# Editing a nanobody against a Pontibacter DUF6438 protein

The target was a DUF6438 domain-containing protein from Pontibacter: MGLSSCASKGVCQASGKSQPALPLLQFQKAPCYGACPAYEANIMQDGSITLISWGNIGIPENDTVQLCLPKQELQQLKTDLAALNYTSLVDAYLTQWTDRPSTYLTFYENGKVAKRVKHQEGGPASLVTFQQQLHEKLLKLVKQKTEQP

The starting nanobody, numbered sequentially along its chain, was: QVQLQESGGGLVQAGGSLRLSCATSTHLSSLSVVAWFRQAPGKEREFVAVLLWVTGGTDYANSVKNRFTISRDNAKNTVYLQMNSLKPEDTAVYYCAALRRIFDYDDASTYDNWGQGTQVTVSS

Predicted structure:
Amino acid sequence: MGLSSCASKGVCQASGKSQPALPLLQFQKAPCYGACPAYEANIMQDGSITLISWGNIGIPENDTVQLCLPKQELQQLKTDLAALNYTSLVDAYLTQWTDRPSTYLTFYENGKVAKRVKHQEGGPASLVTFQQQLHEKLLKLVKQKTEQP
Amino acid sequence: QVQLQESGGGLVQAGGSLRLSCATSTHLSSLSVVAWFRQAPGKEREFVAVLLWVTGGTDYANSVKNRFTISRDNAKNTVYLQMNSLKPEDTAVYYCAALRRIFDYDDASTYDNWGQGTQVTVSS
Repeated sequence: MGLSSCASKGVCQASGKSQPALPLLQFQKAPCYGACPAYEANIMQDGSITLISWGNIGIPENDTVQLCLPKQELQQLKTDLAALNYTSLVDAYLTQWTDRPSTYLTFYENGKVAKRVKHQEGGPASLVTFQQQLHEKLLKLVKQKTEQP
Repeated sequence: QVQLQESGGGLVQAGGSLRLSCATSTHLSSLSVVAWFRQAPGKEREFVAVLLWVTGGTDYANSVKNRFTISRDNAKNTVYLQMNSLKPEDTAVYYCAALRRIFDYDDASTYDNWGQGTQVTVSS
């Protein structure tokens, strides 16, 4: 079976199941003063992503794009989420500075919000690394999507 | 600007049920959240439930978990709050609120787009 049927498999997870996807994670980068990237990414259990631009990411503000995490990257994300152990996090890691940008993570269990973490500064190194890596991955997907003919 | 109109309030005995409706103007697909808040006499508005529009994810105040269910009907541009096992402590004016972009969705002060409210009274 060497034939490429890419059009029918262009969605994240090709599956014979007709199930509605449940949410995995919401990741938001709030607008800041200046030209910082800002957006809301809604990541589903099947790796599909609905991303809404809030500016400075190469997509007009308030526009939405549909992105896809390949299976290997989706599995890595799920592994990293489990290692993050959201029950060990506090609800907010704040700075004393009023103009610092905020990042929000919303964790789900069975379609319901289980935890939200607001982050400006500090916290476990694993949380900071996770947010940075996810942000870079999402911007890469946006760039790939916007460079398609 | 989204216009919001609540309905479905009334008087009910403890243990009973009501379903509130929040009719919205067009453009529901561009919203980030739709939430319900309530205000009892002499108290501030408190968070009840939220629907995260893009994912269908939901969150609830601890006092209403497993008794209240938020849901939507996109064809009718309407969000519902099904309230079961009602208690006298649930007596309040119930408000819906919606915004395109919100982060602290359980904080009433972040919303500037509210319906007029509907009274729910639960008798003992």

Structures and outcomes alike were computed rather than measured, with each effect judged by comparing predicted interfaces.

1. We began with two edits to the nanobody, S to D at position 32 and R to L at position 100. S32 in CDR1 had hydrogen-bonded to target E40, and R100 in CDR3 had rested against target N62. The variant ranked far worse and could not be placed reliably on the target. An aspartate facing E40 may have caused repulsion, but the two edits were not separated. The starting sequence remained our working design.

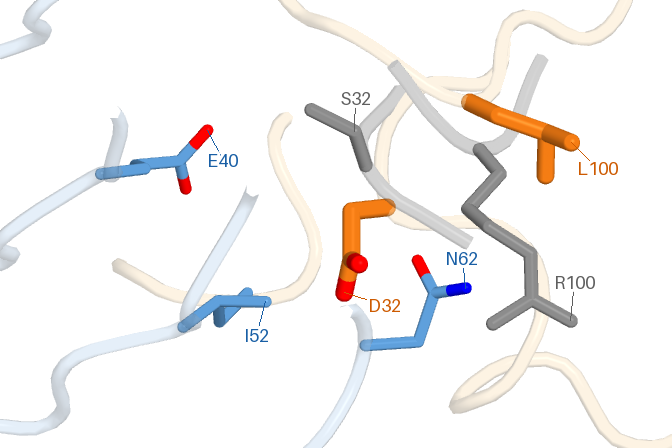
S to D at 32 and R to L at 100 are laid onto the earlier pose, with old side chains gray, new ones orange, and target E40, I52 and N62 blue. These views use one predicted model apiece and draw its polar contacts as dashes; the description keeps to bonds found in a majority of the models.

2. Next came G to S at position 57 in CDR2, where the glycine had only grazed target Y108 and G111. Predicted binding was weaker. The serine leaned on Y108, while binder T55 lost its hydrogen bond to that tyrosine, so even a small side chain may have disturbed the loop. We kept the glycine.

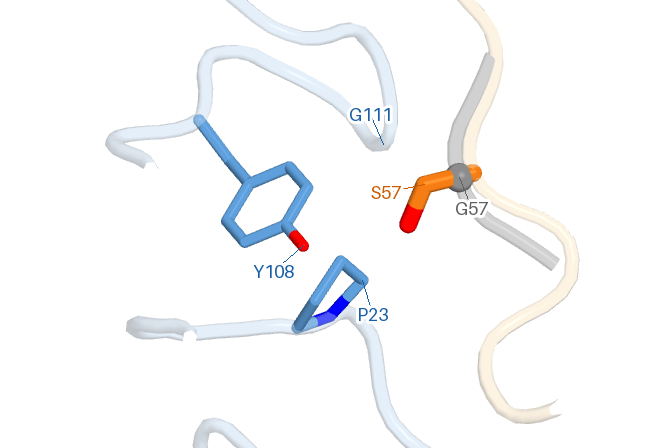
G to S at 57 is shown with target P23, Y108 and G111.

3. This step paired F to D at position 103 with Y to M at position 105, both in CDR3. F103 had nestled among target Q28, A30, P31, W54 and Y104, with a backbone hydrogen bond to target R116, which binder Y105 also touched. The result was a large predicted loss, and both edits were dropped. D103 hydrogen-bonded to target Y104 and formed a salt bridge with target K118, while M105 still met R116. Those polar bonds probably could not replace the ring's hydrophobic contacts, though the methionine may have shared the blame.

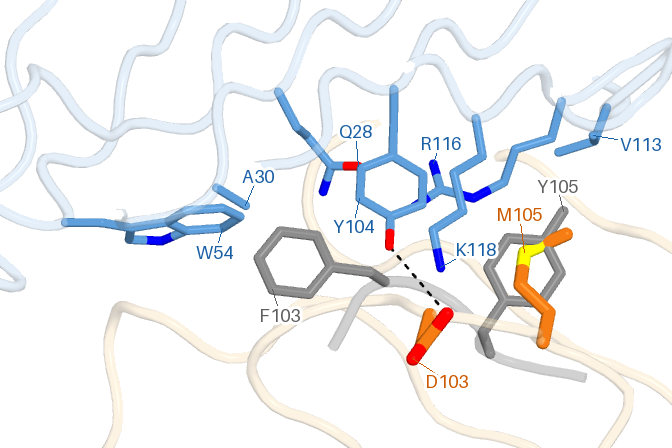
F to D at 103 and Y to M at 105 appear with target Q28, A30, W54, Y104, R116 and K118.

4. We then tried F to I at position 103, in that same cluster, with D to Y at position 104. Binder D104 had made a salt bridge with target K118. The pair ranked far worse, gave no dependable pose and was set aside. Removing the charge was a plausible cause, as was a poor fit of the β-branched isoleucine.

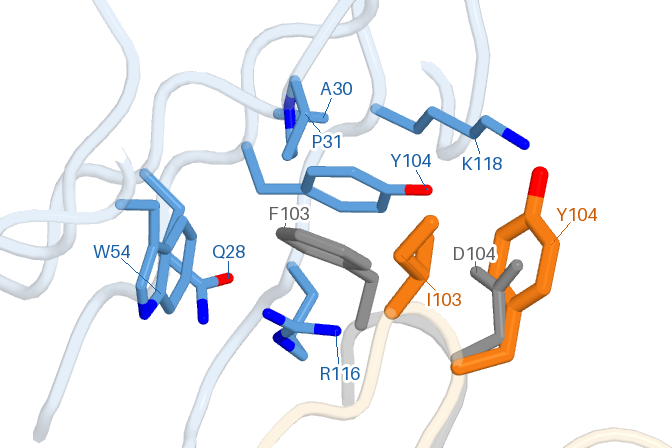
F to I at 103 and D to Y at 104 are laid onto the earlier pose beside target Q28, A30, P31, W54, Y104, R116 and K118.

5. A single edit followed, F to L at position 103, again replacing the ring that lay against target A30, W54 and their neighbors. The modelled interface improved, and this became the working design. Leucine kept the contacts with target A30, W54 and Y104 and the backbone bond to R116, and binder D104 now also pressed against target Y104. A smaller hydrophobic side chain may have let the loop settle more comfortably.

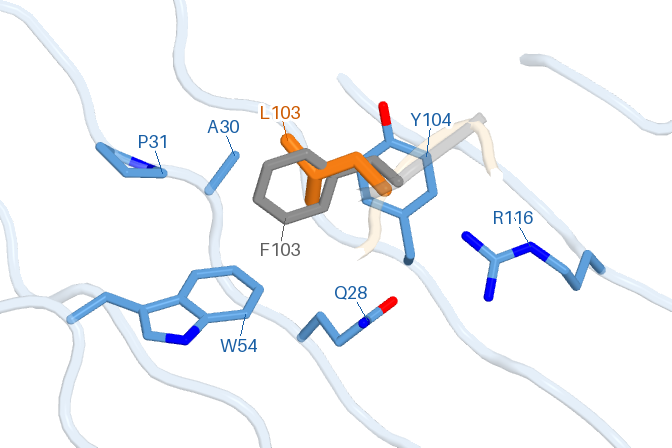
F to L at 103 is drawn among target Q28, A30, P31, W54, Y104 and R116.

6. Here the edits were T to S at position 55 and I to P at position 102. T55 had touched target P23, N42 and M44 and hydrogen-bonded to Y108, while I102 had a backbone hydrogen bond to target Q28. Together they brought a predicted gain and were carried forward. S55 retained all but the M44 contact, and P102 only brushed the target in this model. The contacts did not explain the gain, although proline may have stiffened CDR3 in a suitable shape.

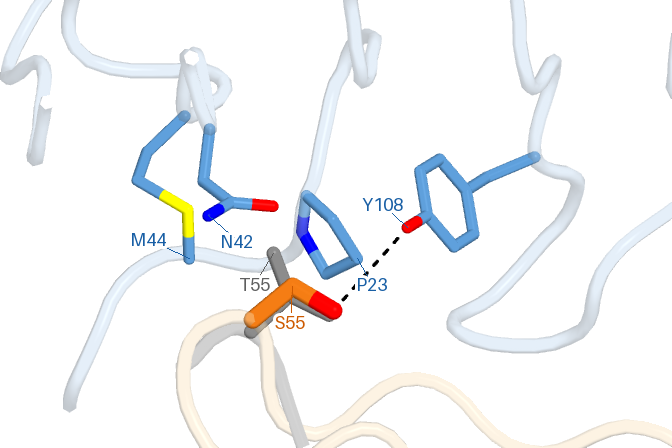
T to S at 55 is shown with target P23, N42, M44 and Y108.

7. The next step combined G to I at position 56 with L to F at position 103. G56 had skimmed target G111, and L103 had sat against target Q28, A30, W54 and Y104. The modelled interface deteriorated sharply, so the working design stood. I56 made only faint contacts, F103 reached target P31 instead of Q28, and binder D104 no longer pressed against target Y104. This agreed with the earlier preference for leucine, though losing a flexible glycine could also have hurt.

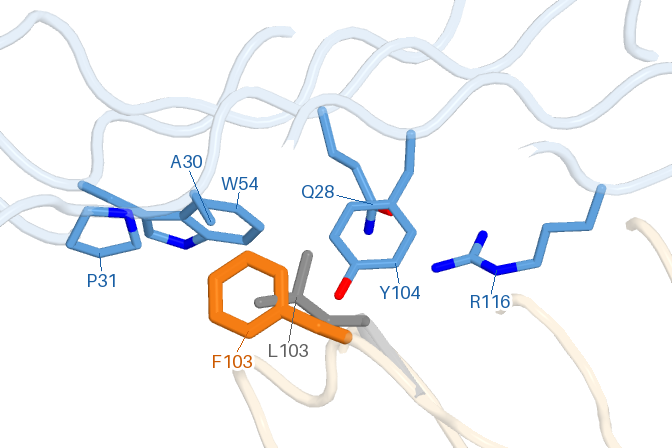
L to F at 103 appears with target Q28, A30, P31, W54, Y104 and R116.

8. With Y to F at position 105, we removed just the hydroxyl from a ring lying against target R116. The edit was predicted to weaken binding and was not kept. The new ring still met R116, but neighboring binder D104 lost its close fit against target Y104. The hydroxyl perhaps helped position the loop, or suited the polar surroundings of the arginine.

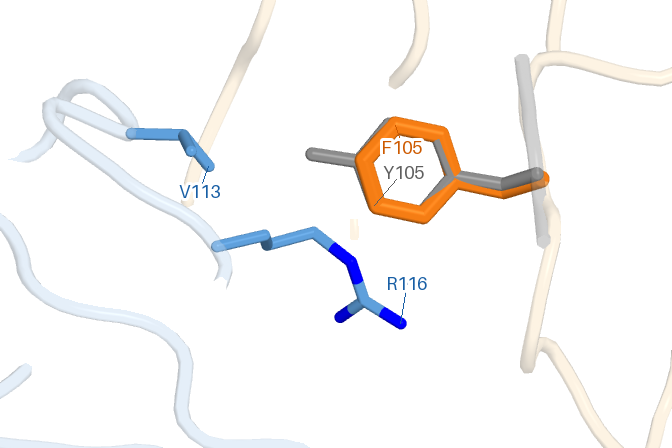
Y to F at 105 is shown beside target V113 and R116.

9. Back in CDR2, we made V to I at position 54 and D to Y at position 59. V54 had contacted target N42 and T50, and D59 had contacted target V113. Predicted binding was much weaker, and neither edit survived. Both new residues kept those partners, and I54 even added target I52, so the contacts offered no clear explanation. Extra bulk or the lost negative charge may have mattered.

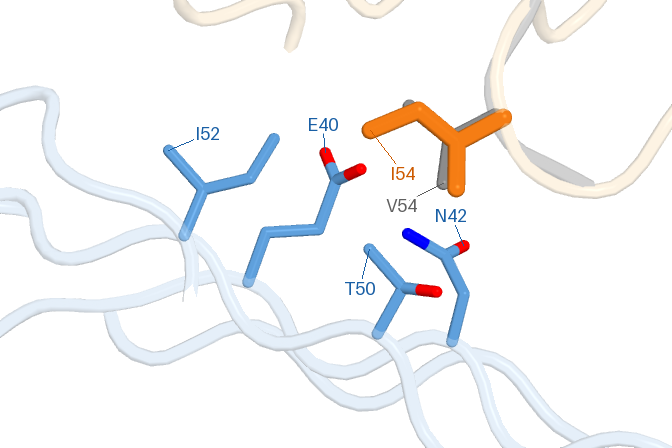
V to I at 54 is drawn with target E40, N42, T50 and I52.

10. Then came L to F at position 52, a CDR2 residue that had leaned on target Y108. This ranked better and entered the working design. The ring met target Q26 instead, binder S55 and framework Y60 gained contacts with target M44 and K112 respectively, and binder P102 gained a backbone hydrogen bond to target R116. In exchange, S55 lost its bond to Y108, and binder D104 lost its fit against target Y104 and its salt bridge with K118. The larger ring seemed to reseat the nanobody in a way that paid off overall.

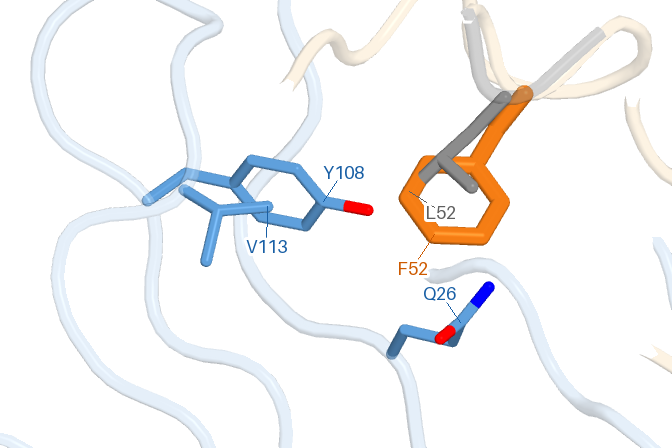
L to F at 52 appears with target Q26, Y108 and V113.

11. We next paired G to L at position 56 with L to S at position 103. The glycine had lightly touched target G111, while the leucine had lain among target Q28, A30, W54 and Y104. A large predicted loss followed, and we discarded the pair. S103 kept only the backbone bond to target R116, L56 still made little contact, and several contacts shifted elsewhere. Stripping the hydrophobic side chain from 103 was a likely cause, though this step could not isolate it.

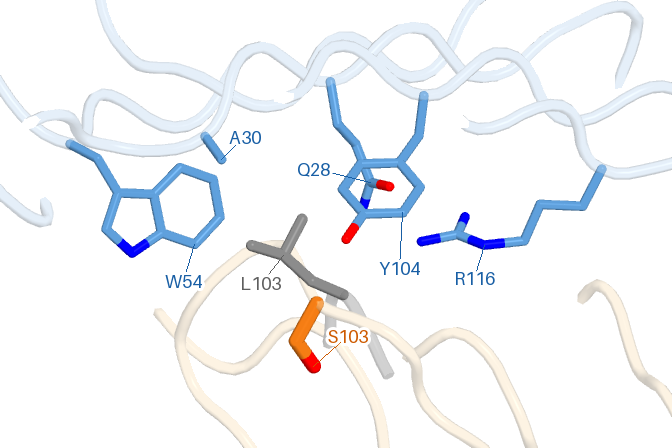
L to S at 103 is shown with target Q28, A30, W54, Y104 and R116.

12. This step made V to A at position 33 in CDR1 and W to T at position 53 in CDR2. Neither old residue had touched the target consistently. Predicted binding was stronger, and both edits joined the working design. The new residues also lacked lasting contacts, but binder F52 now rested on target Y108, and binder R101 fitted less closely against target E61 while keeping their salt bridge. The benefit was presumably indirect, with one or both smaller side chains giving the loops room to adjust.

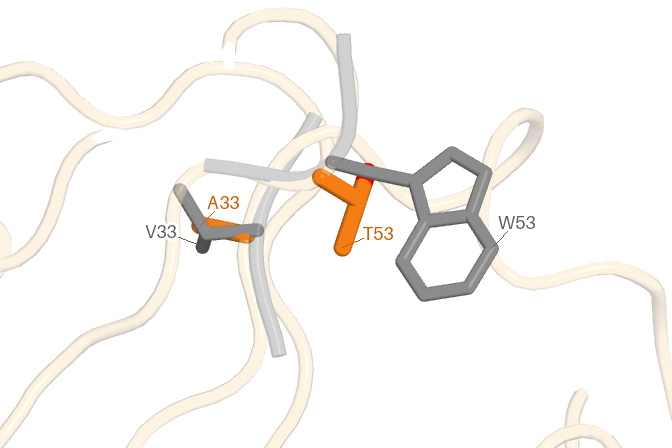
V to A at 33 and W to T at 53 are shown, with no target residue near enough to draw.

13. We returned to CDR3 for L to R at position 103, where leucine still contacted target Q28, A30, W54 and Y104. The variant ranked far worse, so leucine stayed. Arginine held only the backbone bond to target R116, and binder P102 lost its bond to Q28. New hydrogen bonds from binder S32 to target Q28 and E40 did not compensate. A long, positive side chain probably suited neither this largely nonpolar patch nor the nearby target R116 and K118.

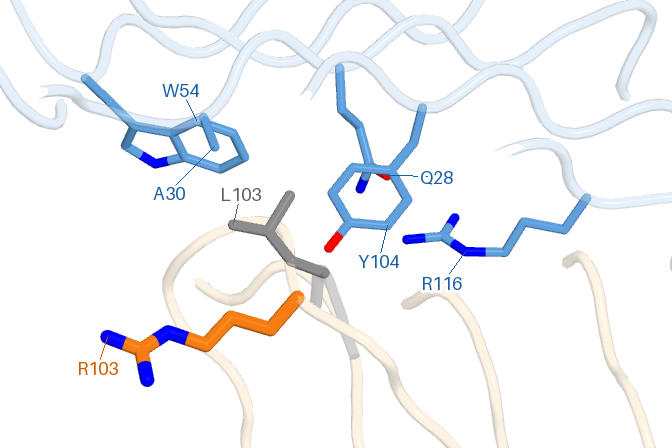
L to R at 103 is drawn with target Q28, A30, W54, Y104 and R116.

14. The next edits were L to F at position 31 and V to A at position 54. L31 had no consistent target contact, and V54 had touched target N42 and T50. The ranking was essentially unchanged, and we kept the working design. F31 found no lasting partner, while A54 preserved both contacts. A small side chain therefore seemed sufficient at 54, unless the two edits offset each other.

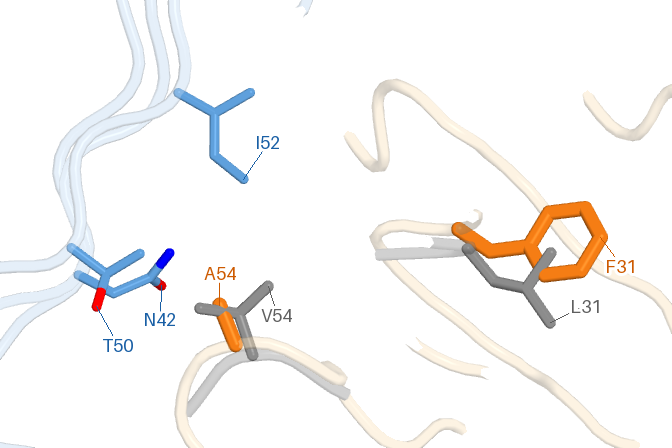
V to A at 54 and L to F at 31 appear with target N42, T50 and I52.

15. With R to F at position 101, we replaced an arginine that had lain against target W54, formed a salt bridge with E61 and hydrogen-bonded to N62. The modelled interface deteriorated, and the edit was dropped. Phenylalanine touched target P31 and W54, while binder R100 took over the bonds to E61 and N62. Arginine probably served better at 101 because it could both cover the tryptophan and reach the polar partners.

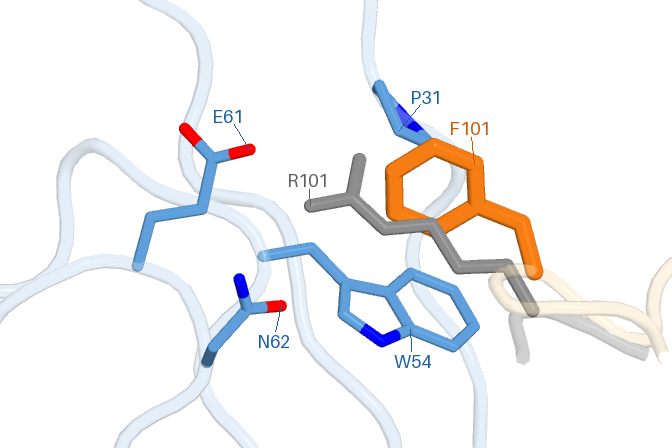
R to F at 101 is shown with target P31, W54, E61 and N62.

The best design overall came from step 12. It carried V to A at 33, L to F at 52, W to T at 53, T to S at 55, I to P at 102 and F to L at 103. It ranked far better than the start, and its interface was predicted with confidence.

Its sequence was: QVQLQESGGGLVQAGGSLRLSCATSTHLSSLSAVAWFRQAPGKEREFVAVLFTVSGGTDYANSVKNRFTISRDNAKNTVYLQMNSLKPEDTAVYYCAALRRPLDYDDASTYDNWGQGTQVTVSS

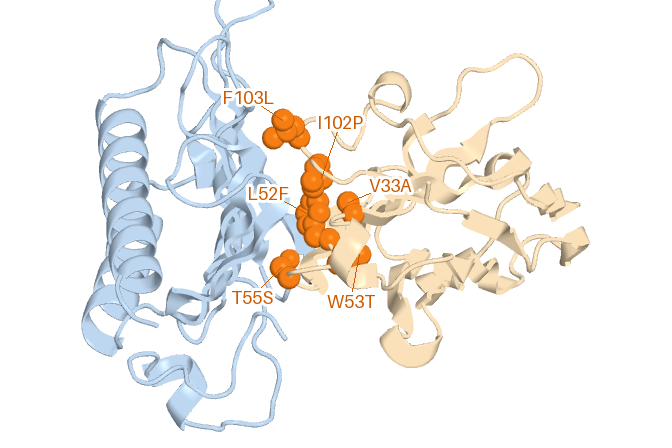
The whole final complex is shown with the target pale blue, the binder pale orange and the side chains that differ from the start as orange spheres.

So what did this target want from a binder? In CDR3, the predictions favored a medium-sized hydrophobic residue at 103, against target Q28, A30, W54 and Y104, where leucine beat phenylalanine and far outranked arginine. They also preferred arginine at 101, facing target W54, E61 and N62, and tyrosine at 105, against target R116, with phenylalanine poorer at both. Between these, binder P102 made backbone bonds to target Q28 and R116, and the acidic D104 engaged target Y104 and K118.

Around CDR2, the favored design placed an aromatic F52 against target Y108, and small residues at 54 and 55 against target N42, T50 and M44. Binder T58 paired its backbone with target G111 and V113, while binder D59 and Y60 touched target V113 and K112. Smaller residues at binder 33 and 53 were favored as a pair, despite having no steady target contact.

The predictions argued against serine in place of binder G57 and against polar or charged residues at 103. Less certainly, because these came only in paired edits, they disfavored an acid at 32 opposite target E40, added bulk at 54, 56 or 59, and removing the charge at binder 100 or 104.